# Mutational analysis of a minibinder against a Helicobacter YrdC-like protein

Target, a YrdC-like domain-containing protein from Helicobacter: MVFEESVFLAQSDTTTGLLCLDSKKLNLKKGRQSNQRVIVTLGSFQKLGELVRIPQKYKKMIRNSQKTTFIYRGKNSLVNHSLGIRVVRDSLHNEFLRFFPYLYSTSANPHKQNFNLEFALKSADVWIMDKRGFMPSKASRIFKVGNNNLRIVR

Starting minibinder, 69 residues: MDEFLKIYLDESNIVYLEEFEIKKIKKISKYLFEVYVESEKGRKAKFNVVQNEDYEKFKGKKIKIIILL

Structure prediction before any mutation:
């Protein structure tokens, strides 16, 4: 197994997540359709500008946001459709994220269930642990963002 | 060792990659458990998980862990 192709389990400032360069692997672990859209996490705002065009009206808000995912319309450097991206502001998790250009991310739980040890053992190849352990937490807020429009999704 | 992993470990003095074994699971409350793990090199760690019904079946399971210090 090539390390960078692993499914990772990690805690962050939102919830415990499964992360992978390949979104199809995450969808399979979750029991979802392989082409279901999955958000991306990034370790820095600089990396965001490398993937998508950031609407100028909201750039400062996005740069300063915490625990928030923004959905960017249209195709981008990664996919031919809209993409939800969270820029992580969590120093411990970012020590891991800094080595990747991006990672797809989803909550580390079976659909409509809480995190549990059985699922984690079956789903992840490598666990990324810091002093927090793996604690249930709130998922990120989600907004859809355009040039002159900002819409709450959850 | 994978070349990407070697670069990652070399560039981070606060990161360890080891295989841990689940040694003990302690019930804290109705839905919260502490999982104790130890590596072959003697490192000890613990973490919390939300309950499932039978944690004794996980004793002895092995987990590949990167520890962020």
């Amino acid at each position: 197994m090539v390390f960078e192709e692993s499914v990772f389990l990690a805690q962050s400032d939102t919830t415990t997540g499964l992360l992978c360069l390949d979104s199809k692997k995450l969808n399979l672990k979750k029991g979802r359709q392989s082409n279901q859209r999955v958000i991306v996490t990034l370790g820095s705002f600089q990396k965001l500008g490398e993937l998508v065009r950031i609407p100028q009206k909201y750039k400062k808000m996005i740069r300063n946001s915490q625990k928030t995912t923004f959905i960017y319309r249209g195709k981008n450097s990664l996919v031919n459709h809209s993409l939800g991206i969270r820029v992580v502001r969590d120093s411990l998790h970012n020590e891991f994220l800094r080595f990747f250009p991006y990672l797809y991310s989803t909550s580390a739980n079976p659909h409509k269930q809480n995190f549990n040890l059985e699922f984690a053992l079956k789903s992840a190849d490598v666990w990324i642990m810091d002093k927090r352990g793996f604690m249930p937490s709130k998922a990120s807020r989600i907004f859809k963002v355009g040039n002159n429009n900002l819409r709450i999704v959850r | 060792m994978d070349e990407f992993l070697k670069i990652y470990l070399d560039e981070s003095n606060i990161v360890y990659l080891e295989e841990f074994e689940i040694k003990k699971i302690k019930k804290i409350s109705k839905y919260l458990f502490e999982v104790y793990v130890e590596s072959e090199k003697g490192r000890k760690a613990k973490f919390n998980v939300v309950q499932n019904e039978d944690y004794e079946k996980f004793k002895g399971k092995k987990i590949k862990i990167i520890i962020l210090l």

The site centred on a target strand running from Val126 to Met129, which paired with the binder's fourth strand through backbone hydrogen bonds. On one side, the binder's first helix rested against target Phe3, Phe99 and Phe100. On the other, its third strand and the following loop covered the target helix bearing Leu117 and Leu121 and the target loop around Phe134. All structures and binding outcomes here are predictions, with no affinity measurements behind them.

Each variant was built on the current lead, initially the starting design, and compared with it.

## The third strand and adjoining loop

Q51M was predicted to be neutral and was not retained. Binder Gln51, in the loop after the third strand, had no persistent contact with the target, whereas methionine reached target Leu117. Although the two nonpolar side chains suited each other chemically, the added contact brought no evident advantage.

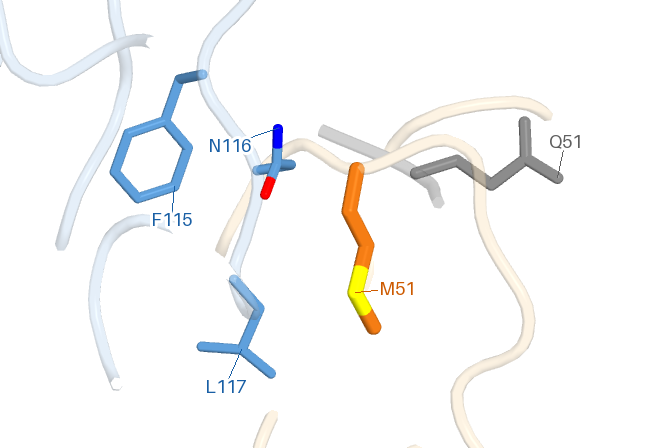
Q51M beside target Phe115, Asn116 and Leu117, with the old side chain in gray, the new one in orange and target residues in blue. In every panel, a dashed line is a polar contact in that particular model; the text counts only contacts that most of the models share.

With V49W, predicted affinity was much lower, and the mutation was discarded. Binder Val49 had rested against target Phe115 from the third strand, but the tryptophan variant could not be placed reliably on the target. The indole ring was probably too large for the space that valine occupied.

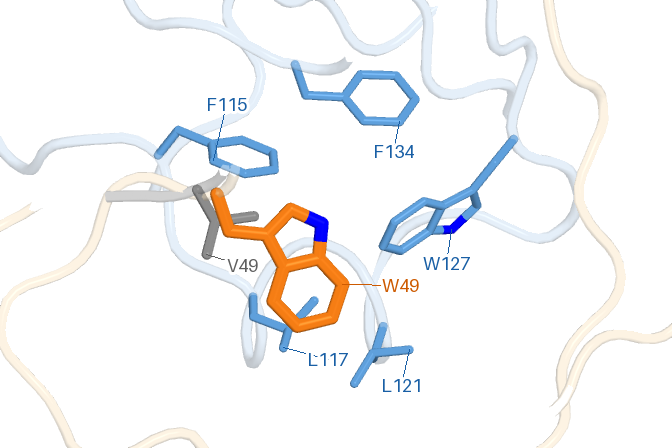
V49W superimposed on the earlier pose, with target Phe115, Leu117, Leu121, Trp127 and Phe134.

F47R was predicted to be strongly deleterious. In the current lead, Phe47 projected from the third strand into a hydrophobic patch formed by target Trp127, Met129 and Phe134. Arginine left no dependable binding mode, plausibly because it put a charge where an aromatic ring had covered nonpolar surface. Phenylalanine was kept.

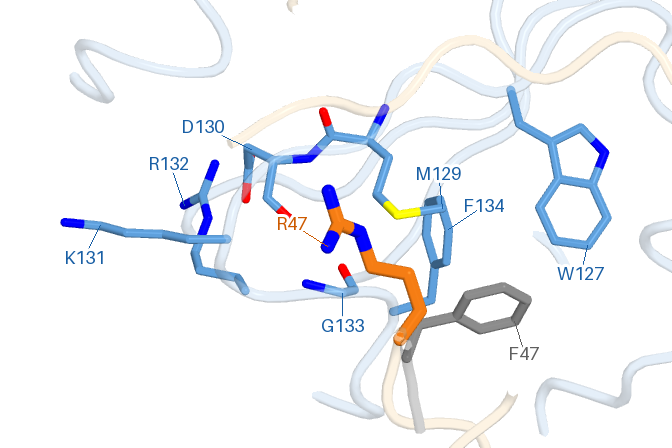
F47R overlaid on the earlier pose, near target Trp127 and the stretch from Met129 to Phe134.

## The first helix and the paired strands

The L5K variant was far inferior by the score and was set aside. Leu5, in the binder's first helix, had touched target Phe3; with lysine, the arrangement of the complex became uncertain. A charged side chain was presumably a poor substitute for leucine beside that aromatic ring.

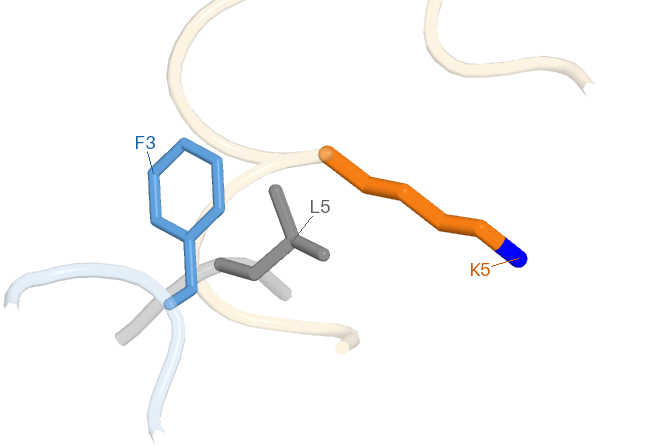
L5K placed on the earlier pose, next to target Phe3.

I66L was predicted to bind better and became the current lead. On the fourth strand, leucine preserved isoleucine's backbone hydrogen bonds to target Trp127 and Met129 and its packing against target Phe3 and Ile128. Contact with target Val126 was lost, while binder Leu17 now met target Phe3. Moving the side-chain branch farther from the backbone may have eased packing around Phe3 without disturbing the strand pairing.

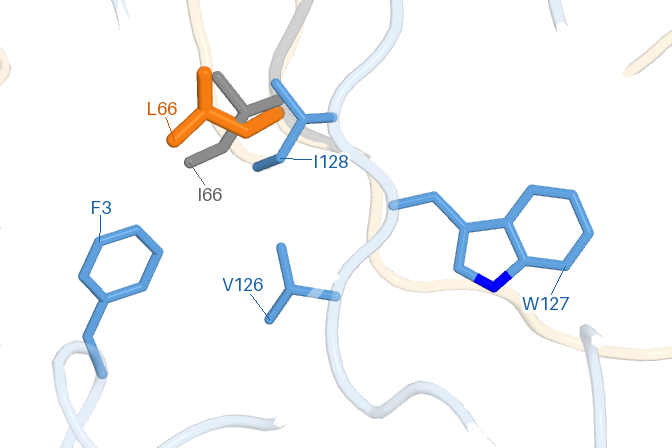
I66L with target Phe3, Val126, Trp127 and Ile128.

Y8I lowered predicted affinity sharply and was not carried forward. Both tyrosine and isoleucine at this first-helix position contacted target Phe99, but the binder shifted on the target after the mutation. The shorter, β-branched isoleucine may have been unable to reproduce the aromatic packing that held the helix in place.

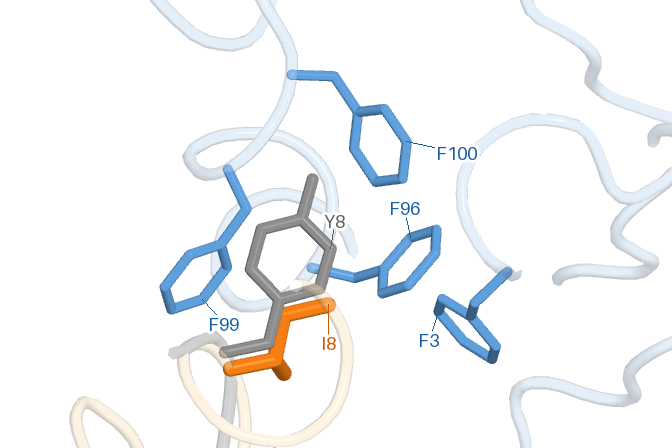
Y8I among target Phe3, Phe96, Phe99 and Phe100.

The combination of I7K, N52E and I63V was predicted to bind much worse and was rejected. Binder Ile7, in the first helix, and Asn52, in a loop, had made no stable target contacts, while Ile63 on the fourth strand had lain against target Leu121 and Trp127. No reliable complex emerged, and the loss could not be assigned to any single mutation.

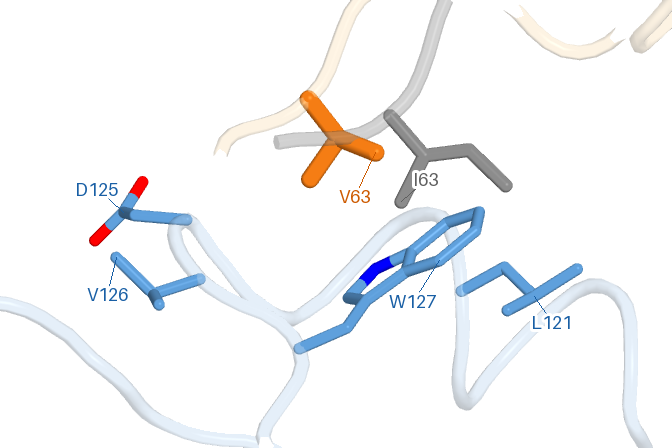
I63V with target Leu121, Asp125, Val126 and Trp127.

E11Q left predicted affinity about the same, so the current lead stood. Binder Glu11, in the first helix, had contacted target Phe99 and formed a hydrogen bond through its backbone to target Arg98. Glutamine kept only the Phe99 contact, suggesting that neither the charge nor that bond contributed much.

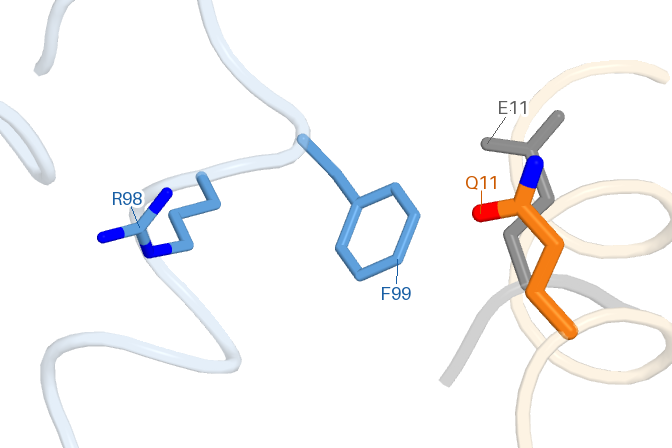
E11Q alongside target Arg98 and Phe99.

Together, K61F, I65L and L66F were predicted to be neutral, and none was adopted. All lay on the binder's fourth strand. Phe61 met target Leu121 as lysine had, Leu65 reached target Trp127 in addition to Met129, and Phe66 maintained leucine's packing and backbone bonds. Binder Val50 also gained a backbone hydrogen bond with target Phe134. The strand seemed to tolerate other hydrophobic side chains, although opposing effects could have cancelled.

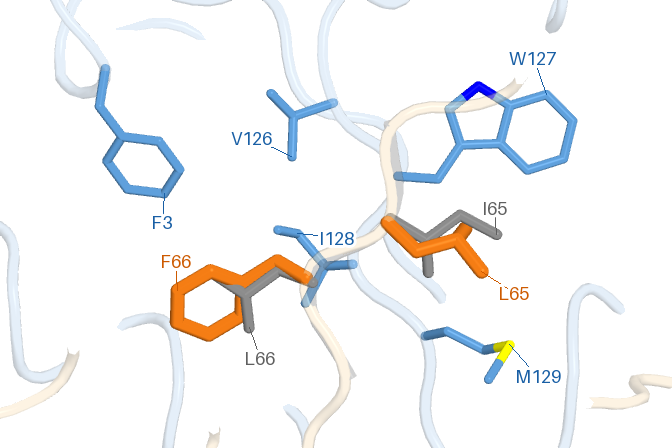
L66F and I65L against target Phe3 and the strand from Val126 to Met129.

## The Leu117 helix, the Phe134 loop and the binder's supporting sheet

F58L gave much higher predicted affinity, and this variant became the current lead. At this loop position, leucine touched the same target residues as phenylalanine: Leu117, Glu118 and Leu121. The gains appeared on the binder's third strand, where Phe47 reached target Gly133 and Val49 reached target Leu117 and Phe134. The smaller side chain may have let that strand settle closer to the target.

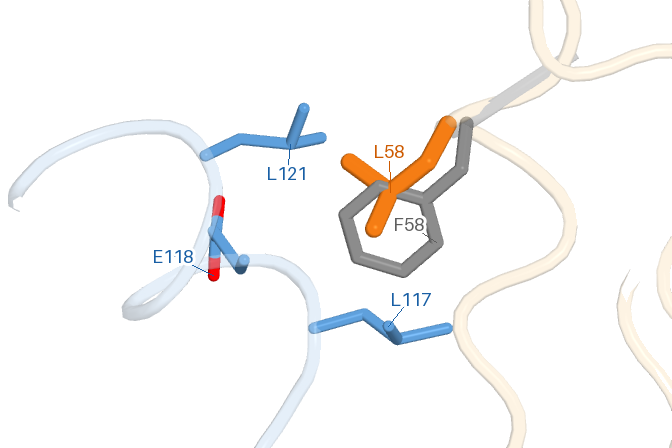
F58L facing target Leu117, Glu118 and Leu121.

A variant carrying E11Q, V50Y and I63Y was far inferior by the score and was dropped. The tyrosines preserved the earlier contacts, position 50 with target Phe134 and Met135 and position 63 with target Leu121 and Trp127, while Gln11 added contact with target Phe99. However, binder Val49, Gln51 and Tyr55 separated from target Phe115, Leu117 and Asn116, respectively. Because E11Q alone had appeared neutral, crowding by one or both tyrosines was the likelier cause.

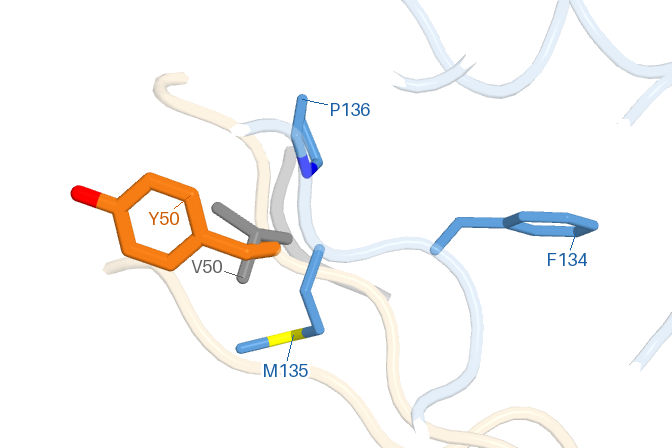
V50Y beside target Phe134, Met135 and Pro136.

Y16G was predicted to be highly deleterious and was not kept. Neither residue at this first-strand position made steady contact with the target. Elsewhere, binder Phe47, Val49 and Ile65 lost contact with target Gly133, Phe134 and Trp127, respectively, while binder Leu17 and Ile67 picked up target Val126 and Met129. Glycine is flexible and a poor strand former, so it may have loosened the sheet supporting the interface.

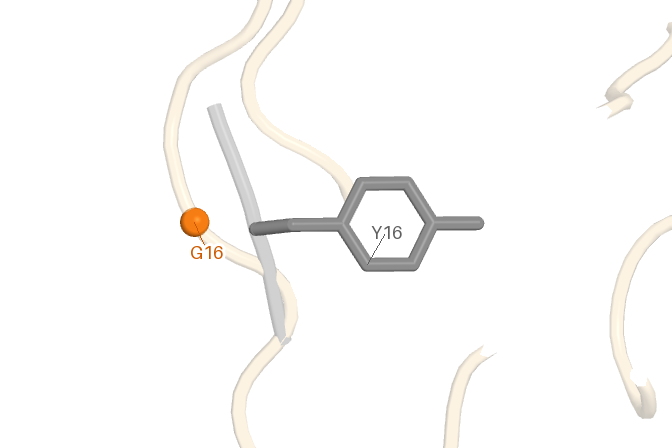
Y16G, with no target residue near enough to be drawn.

F47S was predicted to bind worse, leaving the current lead unchanged. Serine still touched target Met129 and formed a hydrogen bond to the backbone of target Phe134, but gave up the ring's packing against Trp127, Gly133 and Phe134. Binder Val50 lost its backbone bond, and binder Val49 and Gln51 parted from target Leu117. New contacts from binder Val35 and Asn48 apparently did not make up for the uncovered hydrophobic patch.

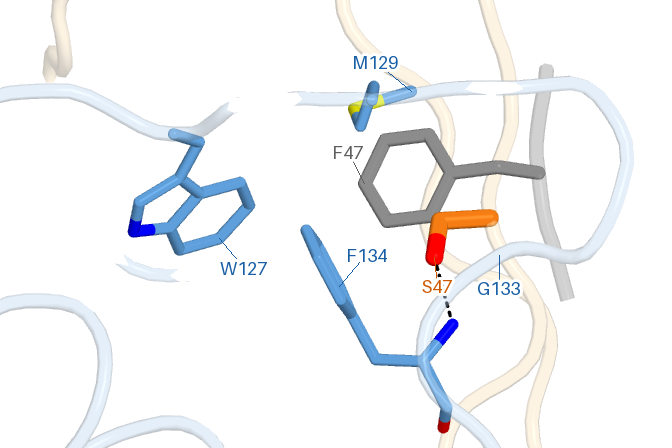
F47S with target Trp127, Met129, Gly133 and Phe134.

N52E, Y55D and I63V were jointly predicted to be beneficial, and all three entered the current lead. Binder Glu52 kept the hydrogen bond to target Asn114 that asparagine had formed by this stage, and Val63 remained against target Leu121 and Trp127. In the binder's loop, Asp55 lost tyrosine's packing against target Asn116 and Glu118 and sat near the like charge of Glu118. These contacts did not explain the gain. N52E and I63V had also appeared in the deleterious combination with I7K, which cast suspicion on I7K, although the background differed.

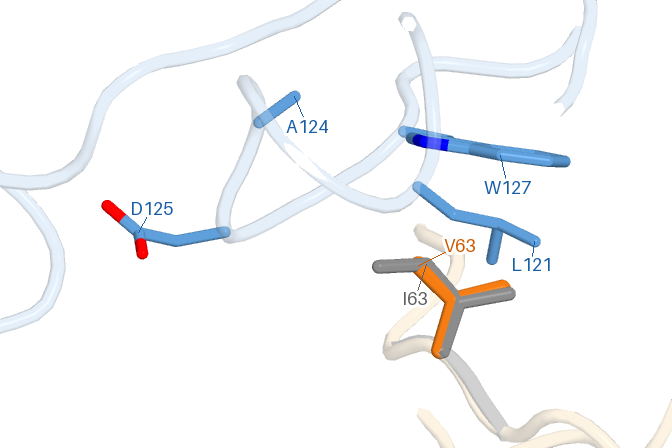
I63V near target Leu121, Ala124, Asp125 and Trp127.

With I7K, N13K and V50F, predicted affinity was much lower, and the set was discarded. Binder Ile7 and the loop residue Asn13 had lacked lasting target contacts, whereas Val50 had bonded to the backbone of target Phe134 and touched Met135. The variant had no well-defined position on the target. The added positive charges, the loss of a nonpolar helix residue or the bulk at position 50 could each have contributed.

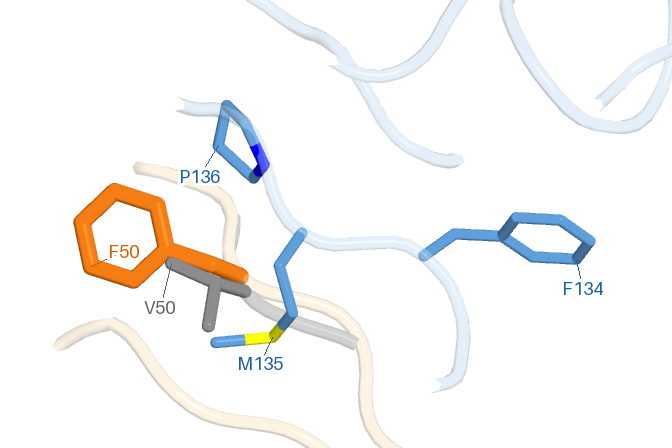
V50F next to target Phe134, Met135 and Pro136.

V50A was equivalent by the score and was not taken up. Alanine retained both the backbone hydrogen bond with target Phe134 and the contact with Met135, which binder Leu32 now also touched. A small side chain therefore seemed sufficient here, perhaps because the position acted largely through its backbone.

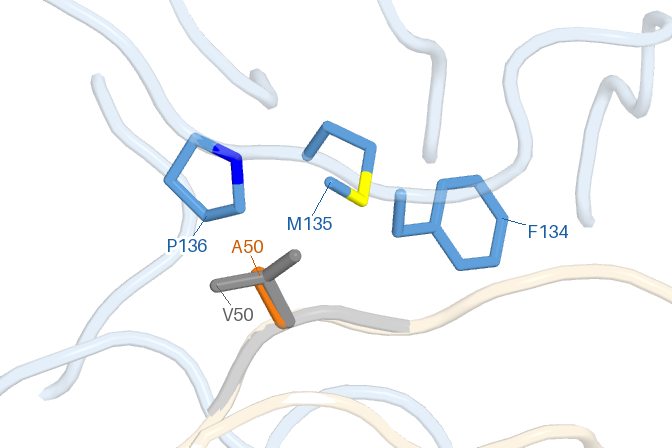
V50A with target Phe134, Met135 and Pro136.

## The surfaces around target Phe3, Phe99 and Trp127

L17F made no appreciable difference to predicted affinity, and leucine stayed. From the binder's first strand, phenylalanine kept the contact with target Phe3 and extended to Val126, while binder Lys64 lost its own contact with Val126. The larger ring appeared to trade one interaction for another.

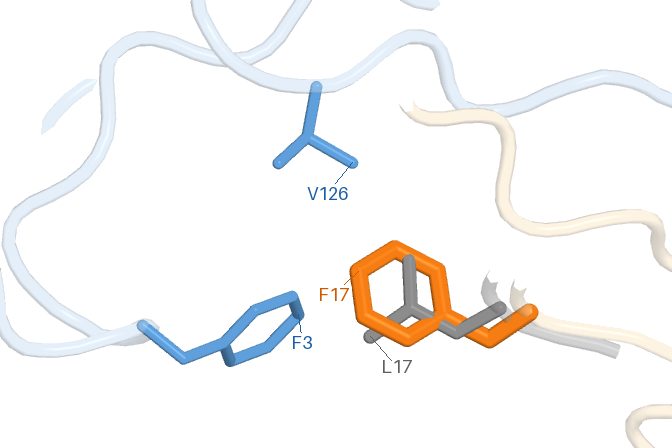
L17F beside target Phe3 and Val126.

Combining Y8K, F47M and I65R was predicted to be strongly deleterious, and the current lead was retained. Binder Tyr8 had covered target Phe99, and binder Phe47 and Ile65 had shared target Trp127 and Met129. No trustworthy binding geometry remained. Placing charges at hydrophobic contacts while removing the Phe47 ring was a plausible cause, but the individual effects were not separated.

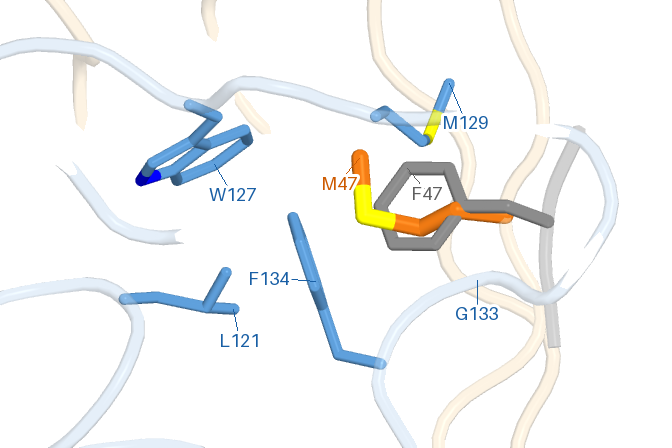
F47M among target Leu121, Trp127, Met129, Gly133 and Phe134.

E11Q, introduced into the current lead, was again predicted to be neutral and was not adopted. Binder Glu11 had no consistent target contact in this background, and glutamine touched target Phe99. As before, the charge at this position seemed to matter little.

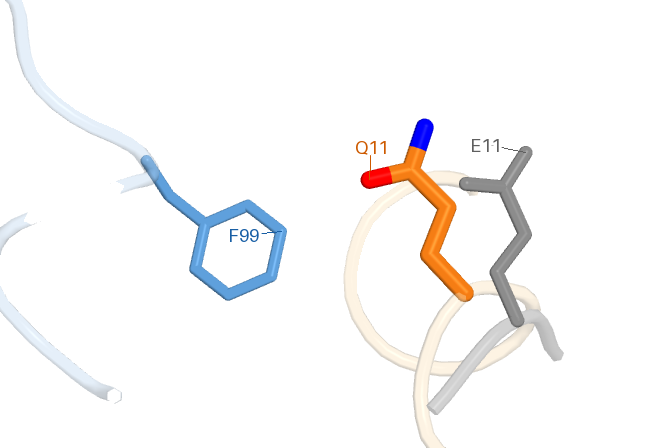
E11Q near target Phe99, with the earlier binder superimposed on the new pose.

## The interface as a whole

The best design carried N52E, Y55D, F58L, I63V and I66L. It was predicted to bind much better than the starting design, and its interface was modelled with confidence.

Final sequence: MDEFLKIYLDESNIVYLEEFEIKKIKKISKYLFEVYVESEKGRKAKFNVVQEEDDEKLKGKKVKILILL

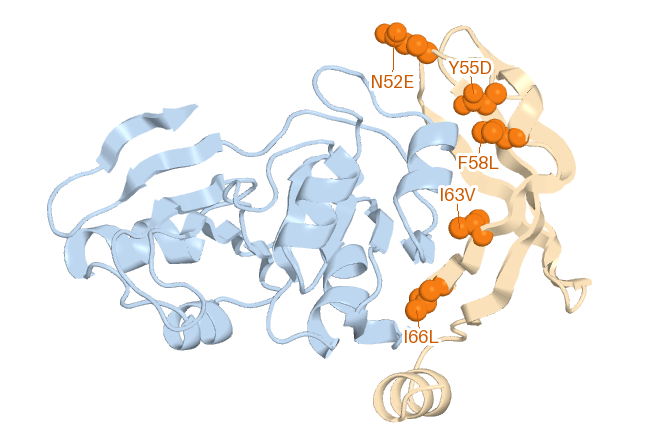
The final complex, with the target in pale blue, the binder in pale orange and side chains that differ from the start as orange spheres.

The predictions favored a binder that paired with the target strand and flanked it with well-fitted hydrophobic side chains. Binder Lys64, Leu66 and Leu68 supplied the backbone hydrogen bonds to target Trp127 and Met129, while binder Asn48 and Val50 bonded to the backbone of target Phe134. Aromatic residues were preferred at binder position 47, over target Trp127, Met129 and Phe134, and at position 8, against target Phe99. Leucine was preferred to phenylalanine at position 58, against the target's Leu117 helix, and to isoleucine at position 66, beside target Phe3. Compact nonpolar residues suited binder positions 49, 50 and 63, and an aliphatic residue suited position 65. Binder positions 11, 17 and 51 accepted the single substitutions tried, without predicted benefit.

The predictions argued against lysine at binder position 5, arginine or serine at 47, tryptophan at 49 and glycine at 16, even though that last position lay outside the interface. Aromatic residues at 50 and 63 and positive charges at 7, 8, 13 and 65 were also suspect, but were seen only in combinations. Overall, they favored preserving the binder's aromatic anchors and supporting sheet, and refining the shape of the nearby hydrophobic side chains without adding bulk.